User: How can an antibody grip a surface where greasy helical side chains lie among charged and polar ones? The target is the toxin component of a Streptomyces Fic family toxin-antitoxin system.

Target sequence: MDLTIDLPWLLELARTQLGDPDVTDWGALEAARARHCFRVMDGLIYDQPHHRAAALFHSLCRVPALEHSNALFGITVAAGYLHASGRTARFTAKEAADLAEQVTAGDVDIRALADTLKEWTERA

Starting antibody Fv, numbered sequentially along each chain: VH: EVQLVQSGAEVKKPGESLRISCKGSGYTSTNYDIEWVRQMPGKGLEWMGDIYLYNKNINYSPSFQGHVTISADKSISTAYLQWSSLKASDTAMYYCARGPEFFPFFFLYWGQGTLVTVSS VL: DIVMTQTPLSLPVTPGEPASISCKSSQSLSPNEDFPGFLTWYLQKPGQSPQLLIYWVSNRASGVPDRFSGSGSGTDFTLKISRVEAEDVGVYYCQNSWDYPITFGQGTKLEIK

Predicted starting complex, target first:
Amino acid sequence: MDLTIDLPWLLELARTQLGDPDVTDWGALEAARARHCFRVMDGLIYDQPHHRAAALFHSLCRVPALEHSNALFGITVAAGYLHASGRTARFTAKEAADLAEQVTAGDVDIRALADTLKEWTERA
Amino acid sequence: EVQLVQSGAEVKKPGESLRISCKGSGYTSTNYDIEWVRQMPGKGLEWMGDIYLYNKNINYSPSFQGHVTISADKSISTAYLQWSSLKASDTAMYYCARGPEFFPFFFLYWGQGTLVTVSS
Amino acid sequence: DIVMTQTPLSLPVTPGEPASISCKSSQSLSPNEDFPGFLTWYLQKPGQSPQLLIYWVSNRASGVPDRFSGSGSGTDFTLKISRVEAEDVGVYYCQNSWDYPITFGQGTKLEIK
């Protein structure tokens, strides 16, 4: 399923899950939205749900859009996207927070991030 | 509306087996954990373990590992808590709970509880 | 295992007065000071199931009155009720939402005197 999300969707998550922090960089927010659904020759560049979730997660952690809680926003959006795609991820708070810190620090690229998110949707 | 409905109260004798249930409704997905929480008479809350309904993956509290069995039937959105041989010390209220849809970190929905009484 | 310690265990309060409950964890409930703590509060009213009160230290669950507030970080957390009402009686529990195994504080019984 090729779920794509929009700015109202992102803002609703920030409002309901993070206490509605101010948006300090609307361009960063739109860039994350645009990245996850970018198409070349009628095909999504991020052609799997876990790739699109990783694109959102990576962008929102790396380029802060909110006055605070940007790492938690990245986690929240990625988890919400996977859930809405029928691929609910399993993770602990510690695992998610540690991963978000690695992404924020530039220590994890999108491919490695996507692999981790995929593993979290397939846990046995 | 999400609801968790537990099976009715049980009065049992030591050594008997028992399985109690927790049925979820108001939600079509099985992509959530069901948590089991014990409350002994006059005591606090104790997490026993959880099960992910989609794939039946289980986490046990170390205090309860080997003492109870958690299972599920995802076709009817039901989780189970089971004893093969009850003890008097198993007398308690048992709750099931679950988190919101994609953050299982806190228990948003709670069942009404199942009182289990084990006495001779 | 993360040990959650609540004080006081019993809290008699005159209606209309403030109340404060402390919860301390044996380990930090966040990766650093910039992350929200992963600490949850529940209220169990007499004869009822527990109900979610506050998640991530300070976020009130839907329908929870704004007289309830949570604060804290690291290992030290506080639940405050600015003006206690009769309907607030019950046992308050903090919960480690950070890591397995899930653990609760001992409970604080709030009573009207």
């Amino acid at each position: 399923m090729d779920l794509t999300i929009d700015l109202p969707w992102l803002l609703e998550l920030a409002r309901t899950q993070l206490g509605d922090p101010d948006v300090t960089d609307w361009g960063a927010l739109e860039a994350a939205r645009a990245r996850h659904c970018f198409r070349v020759m009628d095909g999504l560049i991020y052609d799997q749900p876990h790739h699109r979730a990783a694109a959102l997660f990576h962008s929102l952690c790396r380029v802060p859009a909110l006055e605070h809680s940007n790492a938690l926003f990245g986690i929240t959006v990625a988890a919400g996207y996977l859930h809405a795609s029928g691929r609910t991820a399993r993770f602990t708070a510690k695992e998610a927070a540690d991963l978000a810190e690695q992404v924020t620090a530039g220590d994890v690229d999108i491919r490695a991030l996507a692999d981790t998110l995929k593993e979290w949707t397939e846990r046995a | 509306e999400v609801q968790l409905v537990q099976s009715g109260a049980e009065v049992k004798k030591p050594g008997e087996s028992l399985r109690i249930s927790c049925k979820g409704s108001g939600y079509t997905s099985t992509n959530y954990d069901i948590e089991w929480v014990r409350q002994m008479p006059g005591k606090g809350l104790e997490w026993m373990g959880d099960i992910y309904l989609y794939n039946k993956n289980i986490n046990y509290s170390p205090s309860f590992q080997g003492h109870v069995t958690i299972s599920a039937d995802k076709s009817i959105s039901t989780a189970y808590l089971q004893w093969s041989s009850l003890k008097a010390s198993d007398t308690a209220m048992y709750y099931c709970a679950r988190g919101p849809e994609f953050f299982p970190f806190f228990f948003l929905y709670w069942g009404q509880g199942t009182l289990v009484t084990v006495s001779s | 295992d993360i040990v959650m310690t609540q004080t006081p265990l019993s809290l008699p309060v005159t209606p209309g007065e403030p109340a404060s409950i402390s919860c301390k964890s044996s380990q930090s409930l966040s990766p650093n000071e910039d992350f929200p703590g992963f600490l949850t509060w529940y209220l169990q009213k007499p004869g009822q199931s527990p109900q979610l009160l506050i998640y991530w230290v300070s976020n009130r669950a839907s329908g929870v009155p704004d007289r309830f507030s949570g604060s804290g970080s690291g290992t030290d957390f506080t639940l405050k009720i600015s003006r206690v009402e009769a309907e607030d009686v019950g046992v308050y529990y903090c919960q480690n939402s950070w890591d397995y195994p899930i653990t609760f504080g001992q409970g604080t019984k709030l009573e009207i005197k």

Model: It has to cover the nonpolar patches while giving buried polar groups a partner. At the start, heavy-chain CDR-H3 phenylalanines rest on target Ile75, Ala79 and Phe91, light-chain loops cover target Leu72 and Ala97, and heavy-chain Asp33 pairs with target Arg90. All structures and outcomes here are computed, so real binding may differ.

User: What does heavy-chain Y52D with light-chain D34E do?

Model: This mutant is predicted to boost binding and becomes the working design. In CDR-H2, Tyr52 only leans on target Arg90, whereas Asp52 also forms a salt bridge with it. Neither acid at CDR-L1 position 34 holds a steady contact. The new charge pair is a plausible cause, though the edits are not tested separately.

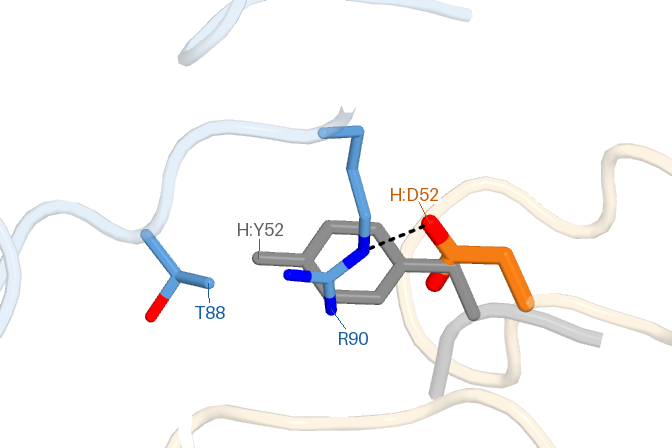
Heavy-chain Y52D near target Thr88 and Arg90, with the old side chain gray, the new one orange and target residues blue. Each close-up shows one of several predicted models, with close polar atoms joined by dashes; the text follows the consensus of the predictions, so the two can differ.

User: What about heavy-chain T30S/N31F with light-chain P36R/Y55R?

Model: The modelled interaction gets much weaker, and the edits are dropped. Beforehand, in CDR-H1, Thr30 hydrogen-bonds to target His83 and Asn31 grazes target Thr88 and Arg90. Light-chain Pro36, in CDR-L1, rests on target Leu72, and framework Tyr55 bonds to the target Thr16 backbone. The mutant has no reliable placement, so its contacts are unknown and no single edit can be blamed.

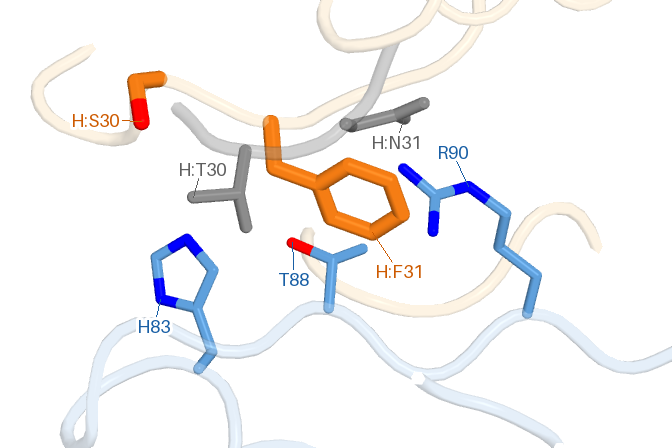
Heavy-chain T30S/N31F with target His83, Thr88 and Arg90.

User: And light-chain Y100L?

Model: It is predicted to be beneficial and joins the working design. Both side chains at this CDR-L3 position lie against target Thr92. Nearby, heavy-chain Asp50 gains a salt bridge to target Arg90 as Asp52 loses its own, and heavy-chain Asn57 gains hydrogen bonds to that arginine. The smaller leucine may let the neighbouring loop settle differently.

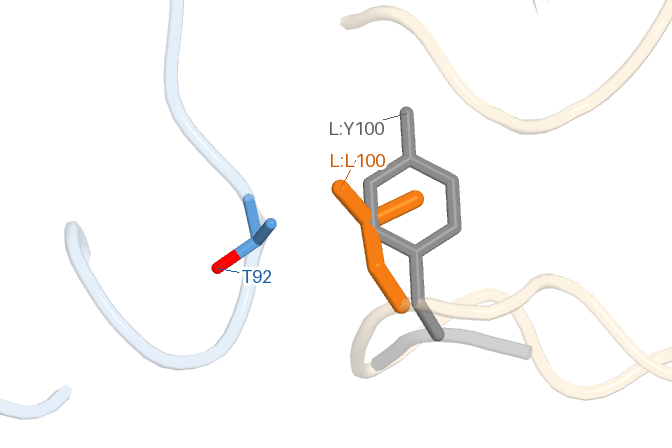
Light-chain Y100L beside target Thr92.

User: How does light-chain N59R fare?

Model: It is predicted to be neutral and is not adopted. Asn59 in CDR-L2 has no stable contact, while arginine reaches target Leu18 and hydrogen-bonds to the backbone of target Gln17 and Leu18. The cost of immobilising a long, flexible side chain may offset those contacts.

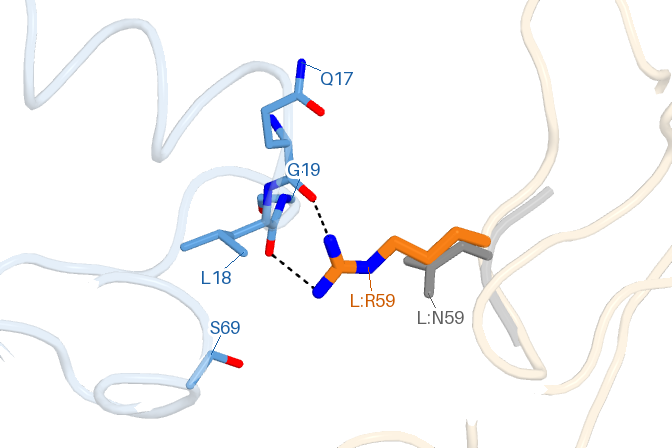
Light-chain N59R with target Gln17, Leu18, Gly19 and Ser69.

User: What happens with heavy-chain Y54M/N57M/E101Q and light-chain P31N?

Model: The combination is predicted to diminish binding, so the working design stands. In CDR-H2, Met57 still touches target Arg90, Arg123 and Ala124 but loses the asparagine's hydrogen bonds, and position 54 remains marginal. Gln101 in CDR-H3 stays against target His83. In CDR-L1, Asn31 adds hydrogen bonds to target Ala97, Asp98 and Glu101, but Phe35 loses its packing on target Ala71, Ala97 and Glu101. Either loss could outweigh the new bonds.

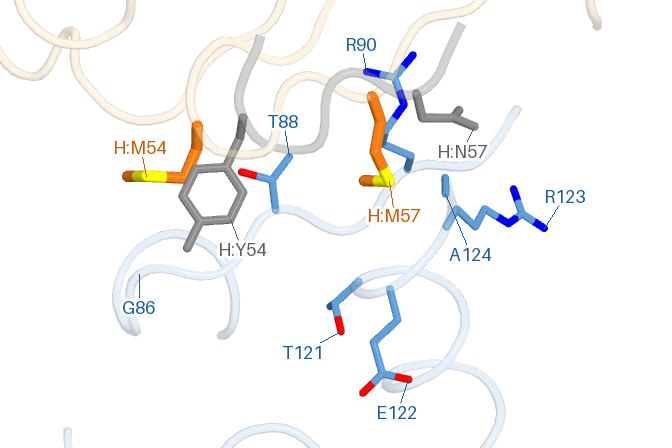
Heavy-chain Y54M/N57M with target Gly86, Thr88, Arg90 and residues Thr121 to Ala124.

User: What does heavy-chain E101H do alone?

Model: Predicted binding is essentially unchanged, and the edit is set aside. Histidine sits against target His83 as glutamate does, and heavy-chain Asn31 picks up a hydrogen bond to the target Gly86 backbone. This CDR-H3 position apparently needs no negative charge.

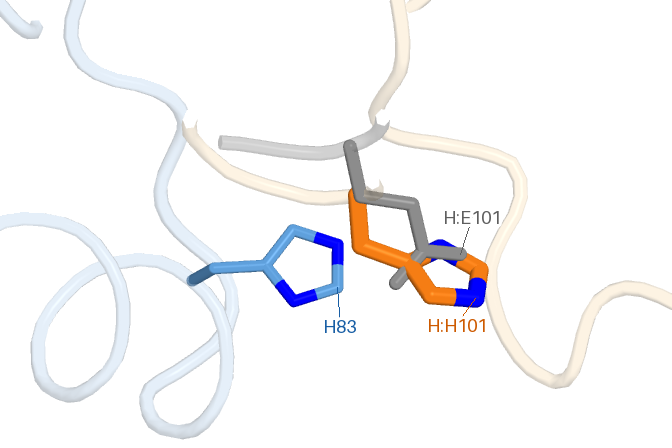
Heavy-chain E101H beside target His83.

User: How about heavy-chain N57Y with light-chain L100Y?

Model: This pair is predicted to weaken binding and is discarded. Heavy-chain Tyr57 lies on target Arg90 and Ala124 without the asparagine's hydrogen bonds. Light-chain Tyr100 still touches target Thr92, but it reverses an edit predicted to help on its own, so position 57 need not be responsible.

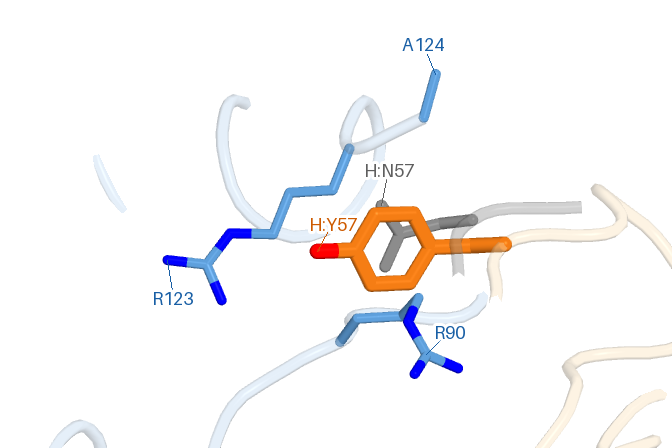
Heavy-chain N57Y with target Arg90, Arg123 and Ala124.

User: And heavy-chain N57K/E101H/F105Y with light-chain N59R?

Model: The modelled interaction gets stronger, and all these edits enter the working design. Heavy-chain Lys57 retains only the backbone hydrogen bond to target Arg90, so the asparagine's other contacts look dispensable. In CDR-H3, His101 stays on target His83, and Tyr105 keeps target Thr92 but leaves Phe91. Light-chain Arg59 meets target Leu18 and bonds to the Thr16 backbone. Elsewhere, heavy-chain Asn31 gains a backbone bond to target Thr88, and heavy-chain Phe103 reaches target Ala93. Since E101H and N59R are each predicted to be neutral alone, the gain may come from the other edits or from the combination.

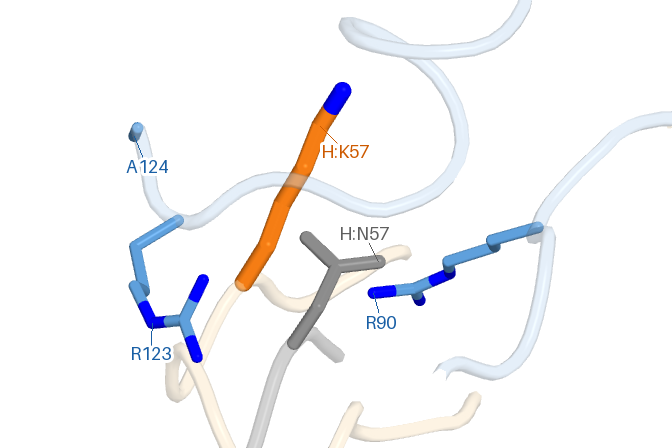
Heavy-chain N57K with target Arg90, Arg123 and Ala124.

User: What comes of heavy-chain I51L with light-chain P36Y?

Model: They are predicted to be strongly deleterious and are not kept. Either residue at CDR-H2 position 51 only brushes target Arg90. Light-chain Tyr36 touches target Leu72 as proline does, but light-chain Phe35 leaves target Glu101, and light-chain Asp99 loses its salt bridge to target Lys94. Swapping a rigid proline for a bulky ring may distort CDR-L1, although I51L could contribute.

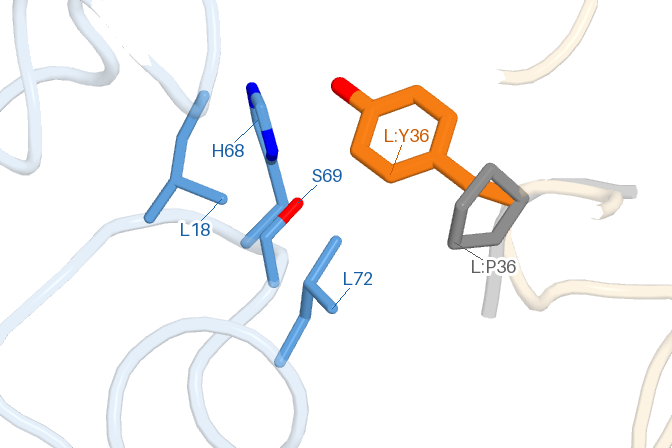
Light-chain P36Y with target Leu18, His68, Ser69 and Leu72.

User: What about heavy-chain P104G?

Model: It is predicted to diminish binding, so the proline stays. Pro104 in CDR-H3 sits against target Phe91, whereas glycine just skims target Ala93. Heavy-chain His101 trades target His83 for Gln17, and the hydrogen bonds from heavy-chain Asn31 and light-chain Arg59 disappear. Glycine removes a nonpolar ring and probably loosens the loop.

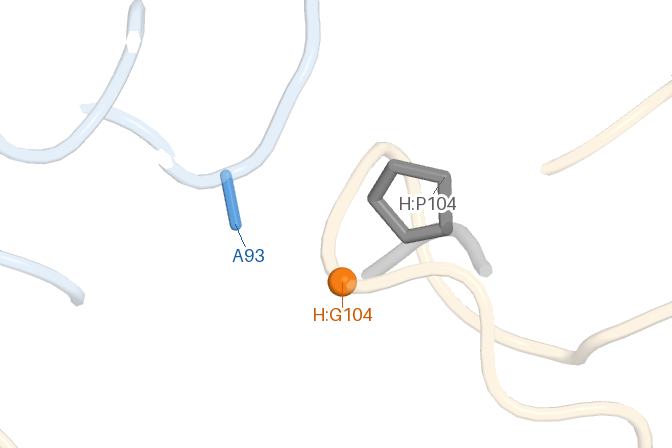
Heavy-chain P104G near target Ala93, with the old binder laid onto the new pose.

User: How does heavy-chain D52E/Y54R compare?

Model: The modelled interaction is about as strong, and the working design is unchanged. Glu52 lies against target Arg90 just as aspartate does, while the slight contact at position 54 moves from target Arg123 to Arg87. Either acid seems to fit this part of CDR-H2.

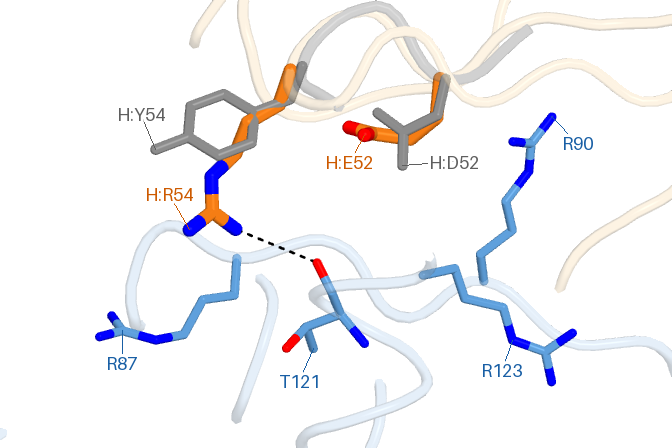
Heavy-chain D52E/Y54R with target Arg87, Arg90, Thr121 and Arg123.

User: And heavy-chain I58T?

Model: It is predicted to be neutral and is left out. Ile58 in CDR-H2 only grazes target Arg90, and threonine grazes both that residue and Ala124. With so little contact, a more polar side chain probably matters little.

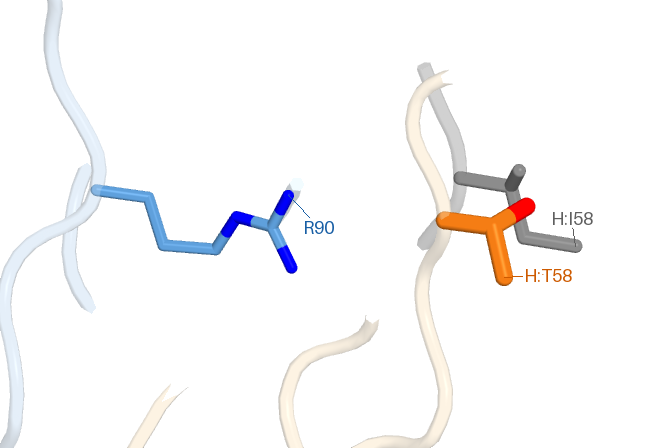
Heavy-chain I58T near target Arg90.

User: What does heavy-chain N55E with light-chain R59H do?

Model: Predicted binding hardly shifts, and neither edit is carried forward. In CDR-H2, Glu55 gives up the asparagine's packing and hydrogen bond at target Glu122, though neighbouring Lys56 now touches that residue. Light-chain His59 keeps target Leu18 but loses the Thr16 bond. These peripheral hydrogen bonds appear expendable.

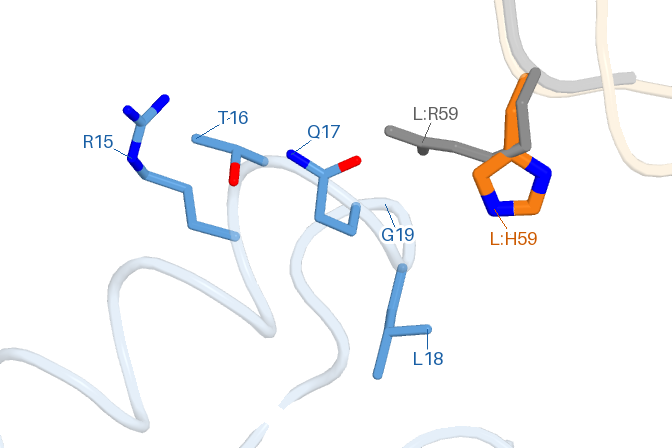
Light-chain R59H with target residues Arg15 to Gly19.

User: What about light-chain Y55G?

Model: It is predicted to weaken binding sharply, and tyrosine is retained. This framework residue only brushes target Thr16 and Gln17, and glycine makes no lasting contact, which hardly explains so large a drop. However, heavy-chain Phe102 shifts, heavy-chain Phe103 leaves target Ala93, and light-chain Asp99 loses its salt bridge to target Lys94. The ring may buttress CDR-H3 from behind.

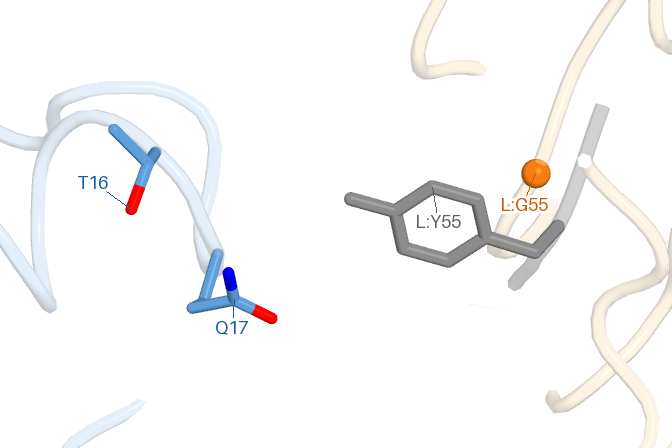
Light-chain Y55G near target Thr16 and Gln17.

User: And heavy-chain Y54P?

Model: The modelled interaction stays about level, so the edit is not taken up. Tyr54 in CDR-H2 makes only glancing contact with target Arg123, and proline has no steady partner. This side chain seems to contribute little.

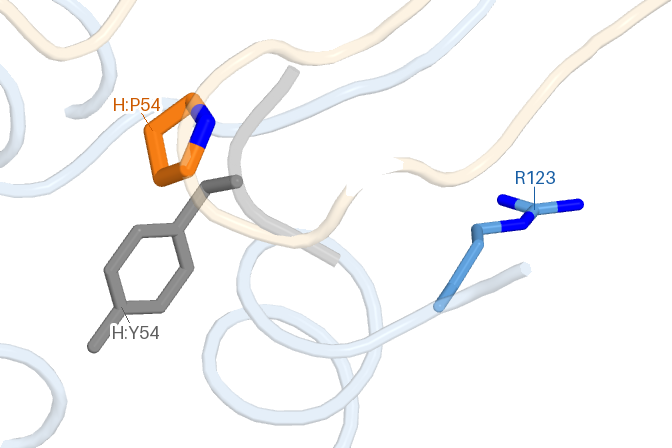
Heavy-chain Y54P near target Arg123.

User: Which design is best overall?

Model: The best carries heavy-chain Y52D/N57K/E101H/F105Y and light-chain D34E/N59R/Y100L. It is predicted to bind far more strongly than the start, with a confidently modelled interface.

Final sequence: VH: EVQLVQSGAEVKKPGESLRISCKGSGYTSTNYDIEWVRQMPGKGLEWMGDIDLYNKKINYSPSFQGHVTISADKSISTAYLQWSSLKASDTAMYYCARGPHFFPYFFLYWGQGTLVTVSS VL: DIVMTQTPLSLPVTPGEPASISCKSSQSLSPNEEFPGFLTWYLQKPGQSPQLLIYWVSRRASGVPDRFSGSGSGTDFTLKISRVEAEDVGVYYCQNSWDLPITFGQGTKLEIK

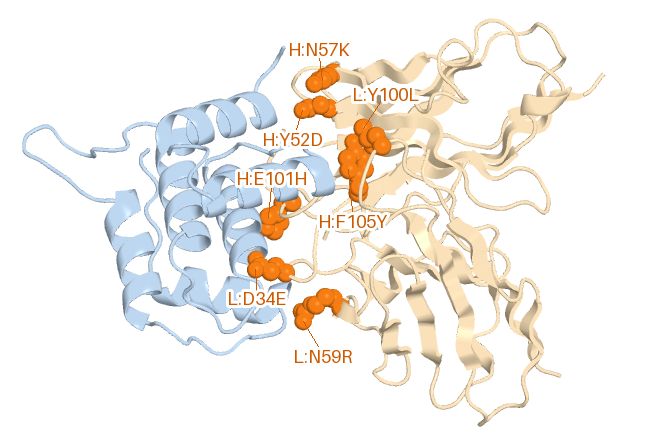
The final complex, with the target pale blue, the binder pale orange and side chains that differ from the start as orange spheres.

User: What does this target want from a binder?

Model: The predictions favor acids around target Arg90: heavy-chain Asp33 and Asp50 form salt bridges, with aspartate or glutamate alongside at position 52. Light-chain Asp99 similarly pairs with target Lys94.

The nonpolar surface around target Leu72, Phe91, Ala93 and Ala97 is covered by rings: heavy-chain Phe103 and Pro104, and light-chain Phe35, Pro36, Phe38, Trp56 and Trp98. Most are never varied, so their importance is inferred from contacts. Beside target Thr92, leucine is favored over tyrosine at light-chain position 100, while heavy-chain positions 54, 58 and 101 and light-chain position 59 tolerate the swaps tried singly.

The predictions argue against glycine in place of heavy-chain Pro104 or light-chain Tyr55 and, less certainly, against bulky replacements for light-chain Pro36. They favor preserving residues that may shape the loops over adding hydrogen bonds at the rim.